The target is bacterial translation initiation factor IF-1, a small protein that helps the ribosome begin protein synthesis. Its site combines strands and loops, with hydrophobic side chains lying among acidic and polar ones.

Target sequence: MAKEEPITVQAVVKEALPNAMFRVELENGHQILAHISGKMRMNYIRITPGDTITVEMSPYDLTRCRIVFRGEPRRKPGDPAGGGRPRPRRR

The binder is a nanobody, which starts as: EVQLVESGGGLVQPGRSLTLSCAASGSTLSNAPVGWYRQAPGKQRELVAAIIGKNGLYADSVKGRFTISRDNAKNSIYLQMNSLRPEDTALYYCARQKSSESPELYWGQGTQVTVSS

The predicted pose of the binder on its target:
């Protein structure tokens, strides 16, 4: 066990994509591609646009992150999708 | 085509500060993701700080002590390391993502940081 804890950040889900991928937005408006963790898939956790999530950064691929937790409340306004206005859930 | 050269490493006492620099040549850094990694003897290389977009992102072990920054005018990336501890001793590498669409990284050769009394 030689690895330090992964870098984690909060983000807001902007778009669901094929293959359990999502476009998520960091606080400064930067969008990054995210995939859902295997643990969350095994527990059938749903991710929808507007959700606040916690992501782990990949140490070998800075273009991607992994969604590991859902449900942290958003603390700052600044969501470019309309100032914090959530969209209804859809399937 | 991109070359990354780290500098600024050295021997420092615990509690002191050090600034690492990474000069890029061959092309501009622009907004490509960049990171600082470190590798202590006998351990795997680990990401300690990154800039993705405009966010500086940090490993928990360095939050509040390290700050990553980018100066596009000098085509350089910096790591400000404050309150250094012996466990920060490592070879520090600068890395830049090859393109926004590729996971492949360009690597520097590394600069040694040793924190010891």
């Amino acid at each position: 066990m030689a690895k330090e804890e992964p870098i984690t950040v909060q983000a807001v889900v902007k778009e669901a994509l094929p293959n359990a991928m999502f476009r998520v937005e960091l606080e400064n408006g930067h969008q990054i591609l995210a995939h859902i963790s295997g643990k969350m898939r095994m527990n059938y956790i749903r991710i929808t646009p507007g959700d606040t999530i916690t992501v782990e950064m990949s140490p070998y691929d800075l273009t991607r992150c992994r969604i590991v937790f859902r449900g942290e409340p958003r603390r700052k306004p600044g969501d470019p999708a309309g100032g914090g206005r959530p969209r209804p859930r859809r399937r | 085509e991109v070359q990354l050269v780290e500098s600024g490493g050295g021997l420092v006492q615990p509690g002191r500060s050090l600034t690492l620099s990474c000069a890029a040549s061959g092309s501009t850094l622009s907004n490509a993701p960049v990171g600082w990694y470190r590798q202590a003897p006998g351990k795997q290389r680990e990401l300690v700080a990154a800039i993705i977009g405009k966010n500086g992102l940090y490993a928990d072990s360095v939050k509040g002590r390290f700050t990553i920054s980018r100066d596009n005018a000098k085509n350089s990336i910096y790591l400000q390391m404050n309150s250094l501890r012996p466990e920060d001793t490592a070879l520090y590498y600068c890395a830049r993502q090859k393109s926004s669409e590729s996971p492949e990284l360009y690597w520097g050769q590394g600069t040694q940081v040793t924190v010891s009394s």

Numbering runs sequentially along each chain, not by an antibody scheme, and residues are the binder's unless marked as the target's. Initially, CDR2 meets target V9, N28, H30 and M57, the framework covers target I7 and P59, and CDR1 and CDR3 gather around target L62. All structures and effects here are expectations from a predictive model, and real binding may differ.

## Mutant 1: V34L and A59Y

V34 in CDR1 grazes target L62, and A59 in CDR2 grazes target E5 and I7. With V34L and A59Y, predicted binding suffers. The model cannot place this mutant reliably. Both swaps add bulk, so crowding is possible, and the starting design remains the current lead.

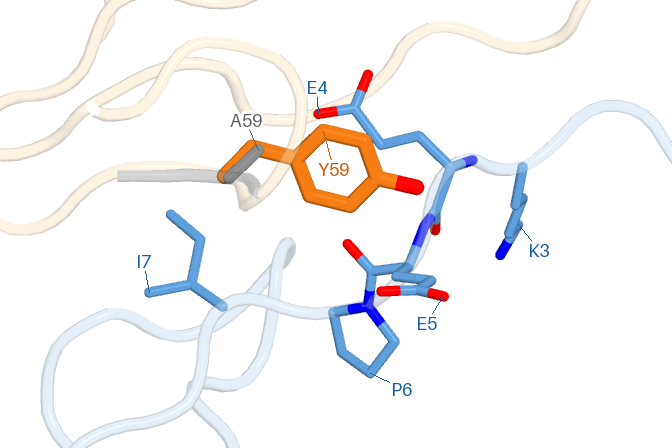
A59Y overlaid on the earlier complex near target E5 and I7, with the old side chain gray, the new one orange and target residues blue. Dashes in these pictures mark polar contacts in a single prediction; the description keeps to bonds found in a majority of the models.

## Mutant 2: I52V, N55L and L57Y

In CDR2, I52 rests against target H30 and M57, N55 against target N28, and L57 against target V9 and M57. Together, I52V, N55L and L57Y render the binder less potent in the prediction. No dependable arrangement emerges, so contacts cannot say which swap is responsible.

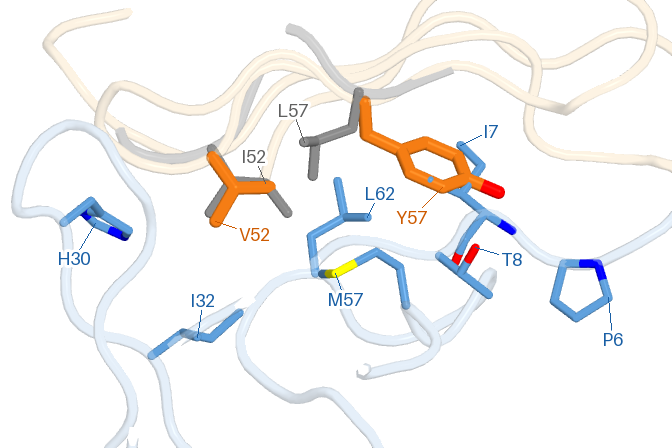
I52V and L57Y overlaid on the earlier complex, near target I7, H30 and M57.

## Mutant 3: A50M and N55L

A50 in CDR2 has no lasting contact, while N55 meets target N28. The binding outlook for A50M with N55L is likely very positive, and this mutant becomes the current lead.

M50 reaches target I7, M57 and L62, and L55 spreads across target L26, E27 and N28, although I52 loses target M57. Flexible methionine plausibly fills a hydrophobic space that alanine leaves empty, while leucine buries more surface. Their shares of the gain cannot be separated.

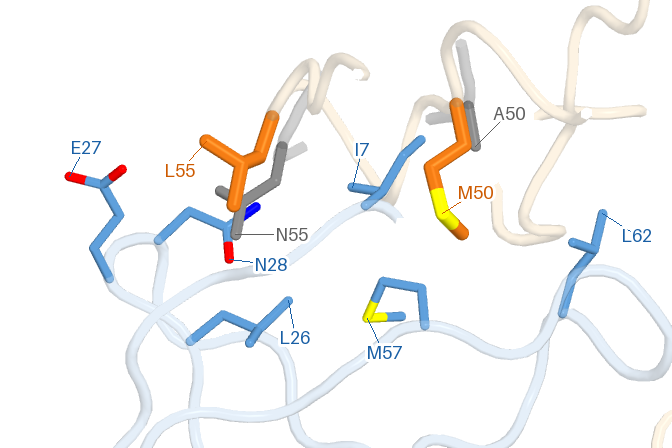
A50M and N55L with target I7, L26, E27, N28, M57 and L62.

## Mutant 4: K54S, L55Y and S99D

In CDR2, K54 skims target N28 and L55 covers target L26, E27 and N28; S99 in CDR3 has no regular partner. As long as K54S, L55Y and S99D are included, the binder is expected to underperform the current lead.

Y55 retains leucine's contacts and hydrogen-bonds to target E27, while S54 and D99 hardly engage. However, M50 loses target I7, and I52 loses a backbone hydrogen bond to target N28, suggesting that the new bond does not repay the disturbance nearby.

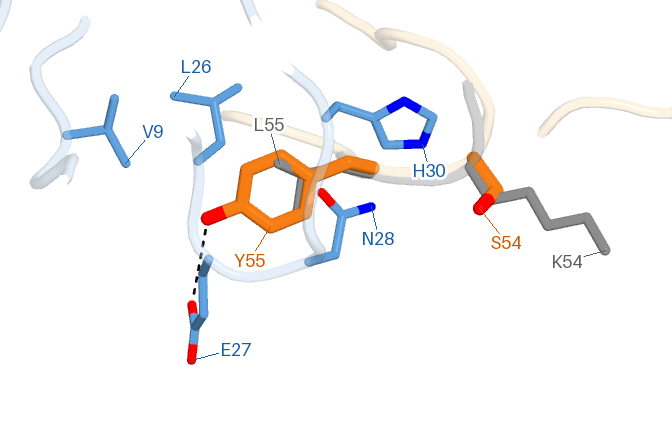
L55Y and K54S near target L26, E27 and N28, with the old binder overlaid on the new complex.

## Mutant 5: L105V

L105 in CDR3 leans on target L62. The L105V variant is predicted to bind less strongly. Valine holds no stable contact, apparently because it is too short to reach the target's leucine.

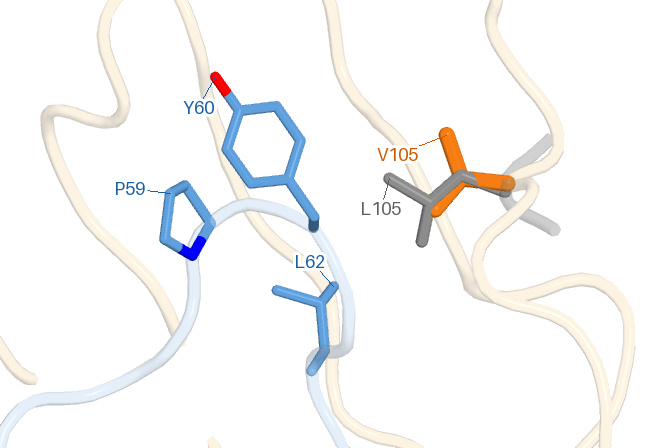
L105V beside target P59, Y60 and L62.

## Mutant 6: A59V

A59 lies just within reach of target E5 and I7. With A59V, modelled binding is essentially unaffected, and the current lead stands. Valine settles against target I7, but this small hydrophobic contact seems insufficient by itself.

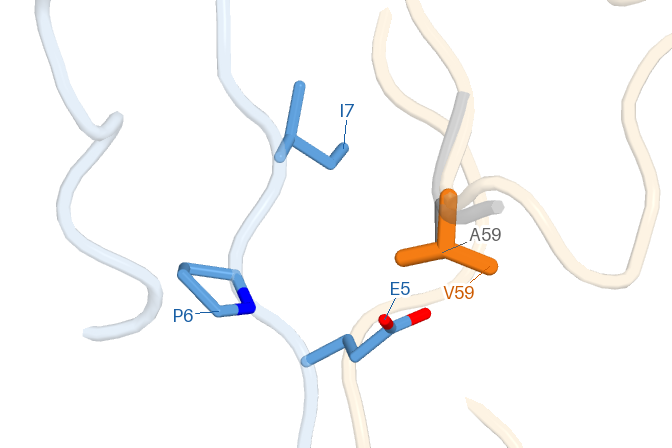
A59V beside target E5, P6 and I7.

## Mutant 7: Y58F

Y58 in CDR2 only brushes target I7. Y58F renders the binder neither more nor less potent in the model and is not retained. Phenylalanine makes the same glancing contact, suggesting that the hydroxyl contributes little.

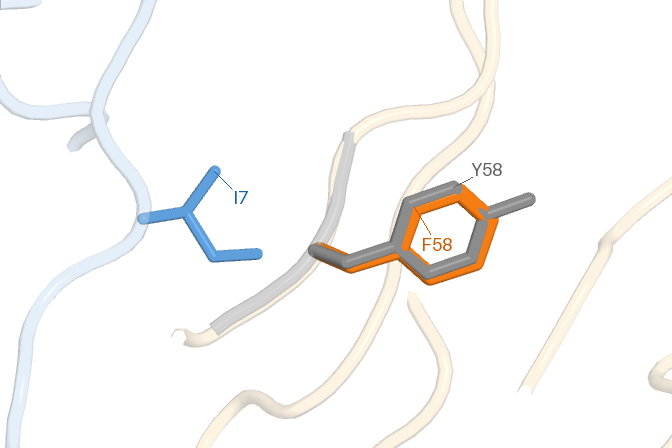
Y58F beside target I7.

## Mutant 8: M50A, G56T and Q97L

M50 contacts target I7, M57 and L62, while G56 in CDR2 has no consistent partner. Q97 in CDR3 hydrogen-bonds to the backbone of target L62 and touches target T63. The predicted outlook for M50A, G56T and Q97L is strongly negative.

The model finds no convincing placement. Alanine would give up methionine's reach, and leucine's side chain cannot hydrogen-bond, although replacing a flexible glycine may also matter.

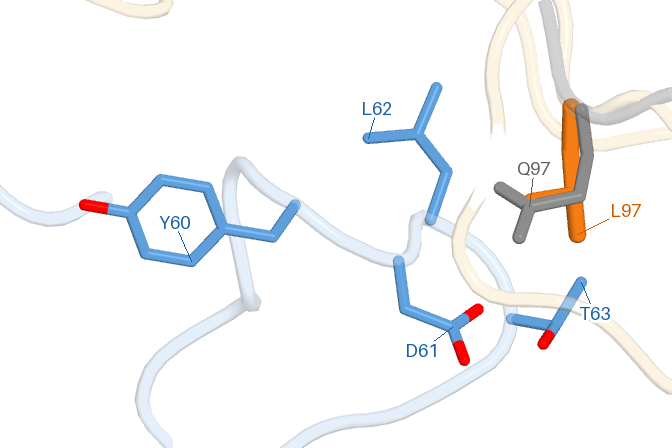
Q97L overlaid on the earlier complex, near target D61, L62 and T63.

## Mutant 9: P33T, K54D and A59V

P33 in CDR1 sits against target L62, K54 grazes target N28, and A59 skims target E5 and I7. With P33T, K54D and A59V included, the binder is expected to outbind the current lead, and all three are carried forward.

T33 and D54 keep their predecessors' contacts, while V59 presses on target E5 and I7. Framework residues D60 and S61 gain backbone hydrogen bonds to target E5, although D60 also brings a like charge close to it. A better hold on this loop may explain the gain, but A59V alone is neutral, so its companions appear to matter.

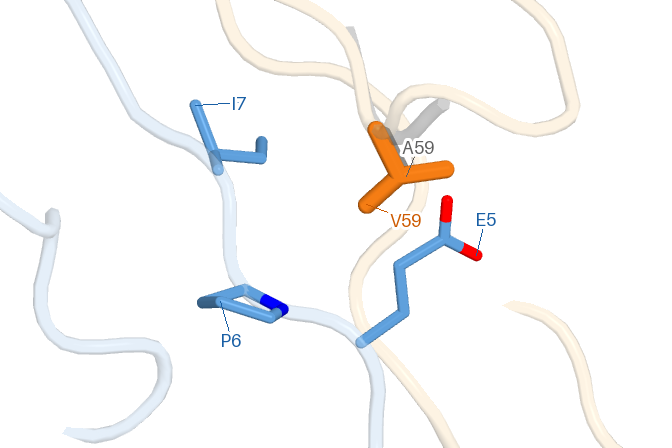
A59V with target E5, P6 and I7.

## Mutant 10: L55N and Q97K

L55 lies across target L26, E27 and N28. Q97 hydrogen-bonds to target D61 and the backbone of target L62, and touches target T63. With L55N and Q97K, computed binding suffers greatly.

The complex is too uncertain to read. Asparagine probably sacrifices nonpolar contact, and lysine, despite the nearby acid, cannot both donate and accept hydrogen bonds as glutamine's amide does.

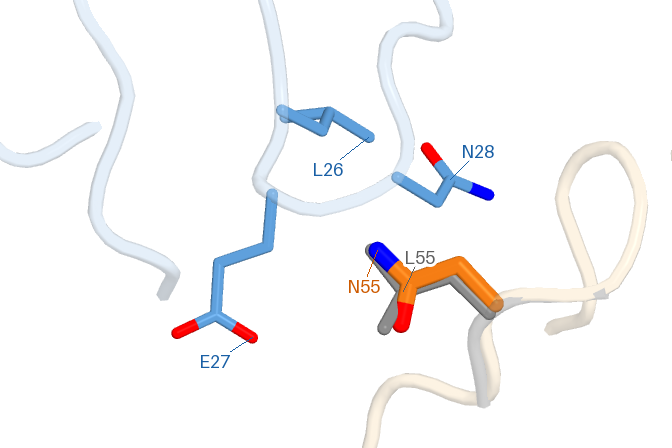
L55N beside target L26, E27 and N28.

## Mutant 11: L105F

L105 has target L62 as its partner. L105F renders the binder more potent in the prediction and joins the current lead. The ring keeps that contact and adds target Y60, while Q97 replaces P103 in packing against target D61. Given the loss with valine, reach seems important here, perhaps helped by pairing two aromatic rings.

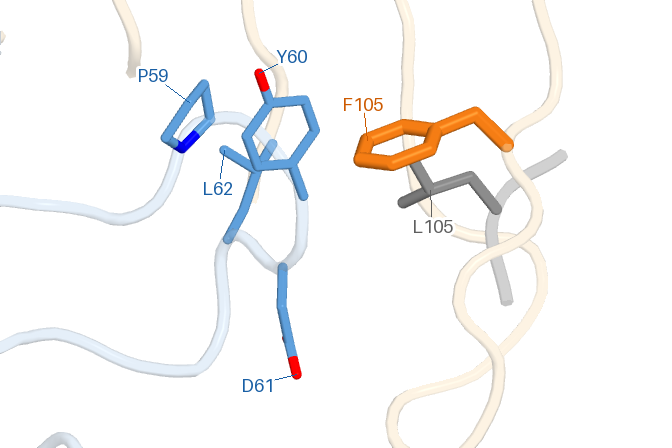
L105F with target P59, Y60, D61 and L62.

## Mutant 12: G35V, I52H and G53H

G35 in CDR1 brushes target L62, and G53 in CDR2 brushes target N28. I52 contacts target L26 and H30 and makes a backbone hydrogen bond to target N28. The binding outlook for G35V, I52H and G53H is likely very negative.

No trustworthy complex results. Side chains in place of two glycines may crowd or strain the binder, and histidine may suit target L26 poorly.

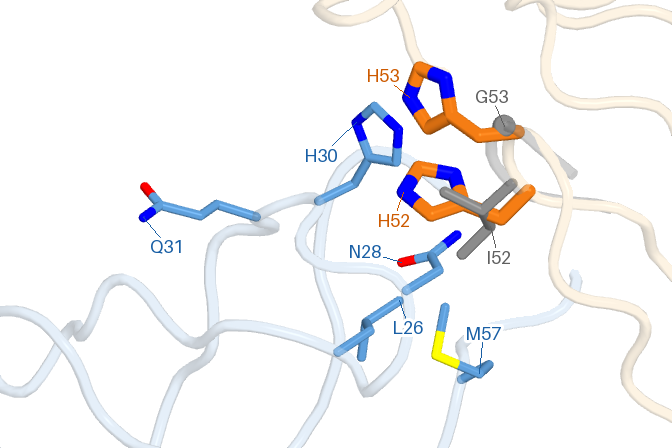
I52H and G53H near target L26, N28 and H30.

## Mutant 13: M50A, L57I and V59A

M50, L57 and V59 all touch target I7, and between them also cover target E5, V9, M57 and L62. As long as it carries M50A, L57I and V59A, the binder is predicted to fall far short of the current lead.

I57 preserves leucine's contacts, but A50 merely grazes target L62. A59 and S61 move from target E5 to target E4, and D60 loses its hydrogen bond. Lost packing at position 50 is a plausible cost, apparently not offset by a new bond from D54 to target N28.

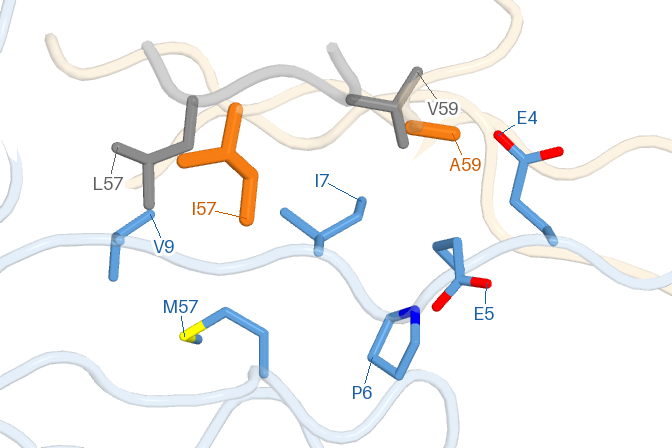
L57I and V59A with target E4, E5, I7, V9 and M57.

## Mutant 14: I52N and L55H

I52 and L55 together cover target L26, E27, N28 and H30. The variant with I52N and L55H is expected to bind far less strongly. Its placement is unresolved, but two polar replacements would presumably weaken the hydrophobic cover over target L26.

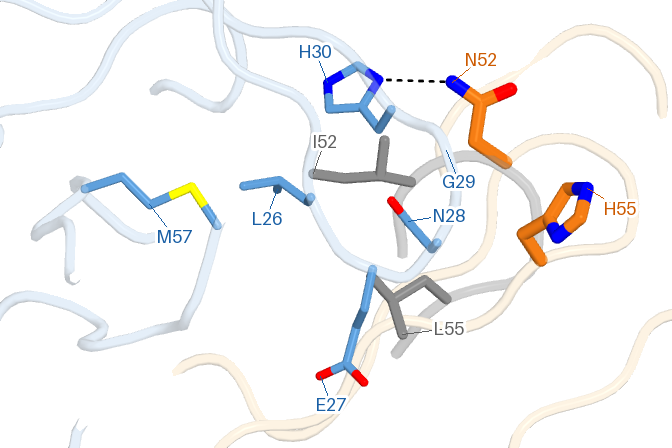
I52N and L55H near target L26, E27, N28 and H30.

## Mutant 15: I52H, Y58R and S100D

I52 rests on target L26 and H30, Y58 skims target I7 and T8, and S100 in CDR3 skims target T63. With I52H, Y58R and S100D, predicted binding suffers badly.

The binder shifts. H52 keeps target N28 and H30 but loses target L26, and L57 leaves target M57. R58 stays peripheral, while D100 gains a backbone hydrogen bond to target T63. The lost hydrophobic packing probably outweighs that bond.

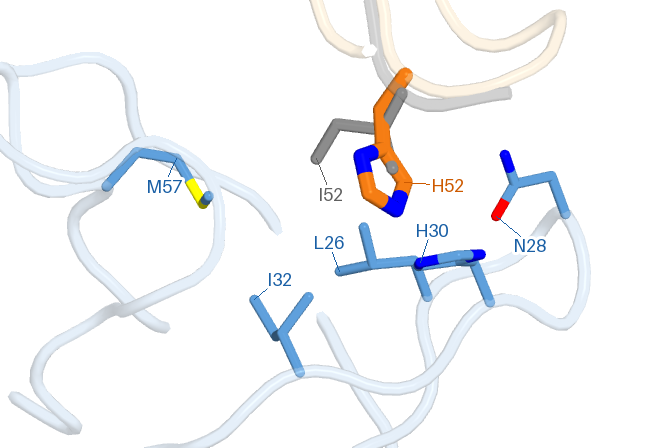
I52H with target L26, N28, H30 and M57.

## Mutant 16: I52T and F105W

I52 engages target L26, N28 and H30, and F105 lies against target Y60 and L62. I52T with F105W renders the binder less potent in the model.

W105 keeps the same partners, whereas T52 gains a hydrogen bond to target H30 and loses target L26. This again suggests that position 52 needs nonpolar bulk, although a cost from tryptophan cannot be excluded.

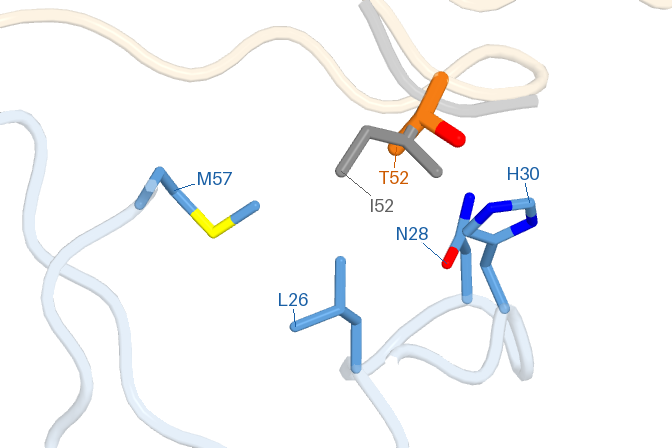
I52T with target L26, N28, H30 and M57.

## What the predictions favor

The best design overall carries P33T, A50M, K54D, N55L, A59V and L105F. It is predicted to bind far better than the start, with moderate confidence in its modelled interface.

Its sequence is: EVQLVESGGGLVQPGRSLTLSCAASGSTLSNATVGWYRQAPGKQRELVAMIIGDLGLYVDSVKGRFTISRDNAKNSIYLQMNSLRPEDTALYYCARQKSSESPEFYWGQGTQVTVSS

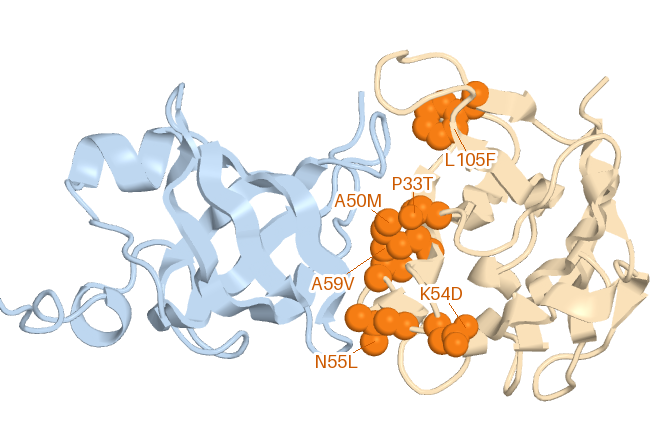
The whole final complex, with the target pale blue, the binder pale orange and side chains that differ from the start as orange spheres.

The predictions favor a hydrophobic CDR2 face: methionine at 50 reaching target I7, M57 and L62, leucine at 57 alongside it, and aliphatic I52 and L55 over target L26. At 105, they prefer phenylalanine, spanning target Y60 and L62, to leucine, and leucine to valine. T33, L47 and V59 extend the packing.

Hydrogen bonds complete the interface, from the Q97 amide to target D61 and L62, from Y37 to the backbone of target P59, and from D60 and S61 to target E5.

The predictions discourage shortening 105 and, on the evidence of combined swaps only, shrinking 50, making 52 or 55 polar, replacing Q97 or enlarging the glycines at 35, 53 and 56. Mutants that gain a hydrogen bond while giving up hydrophobic packing repeatedly fare worse in the model.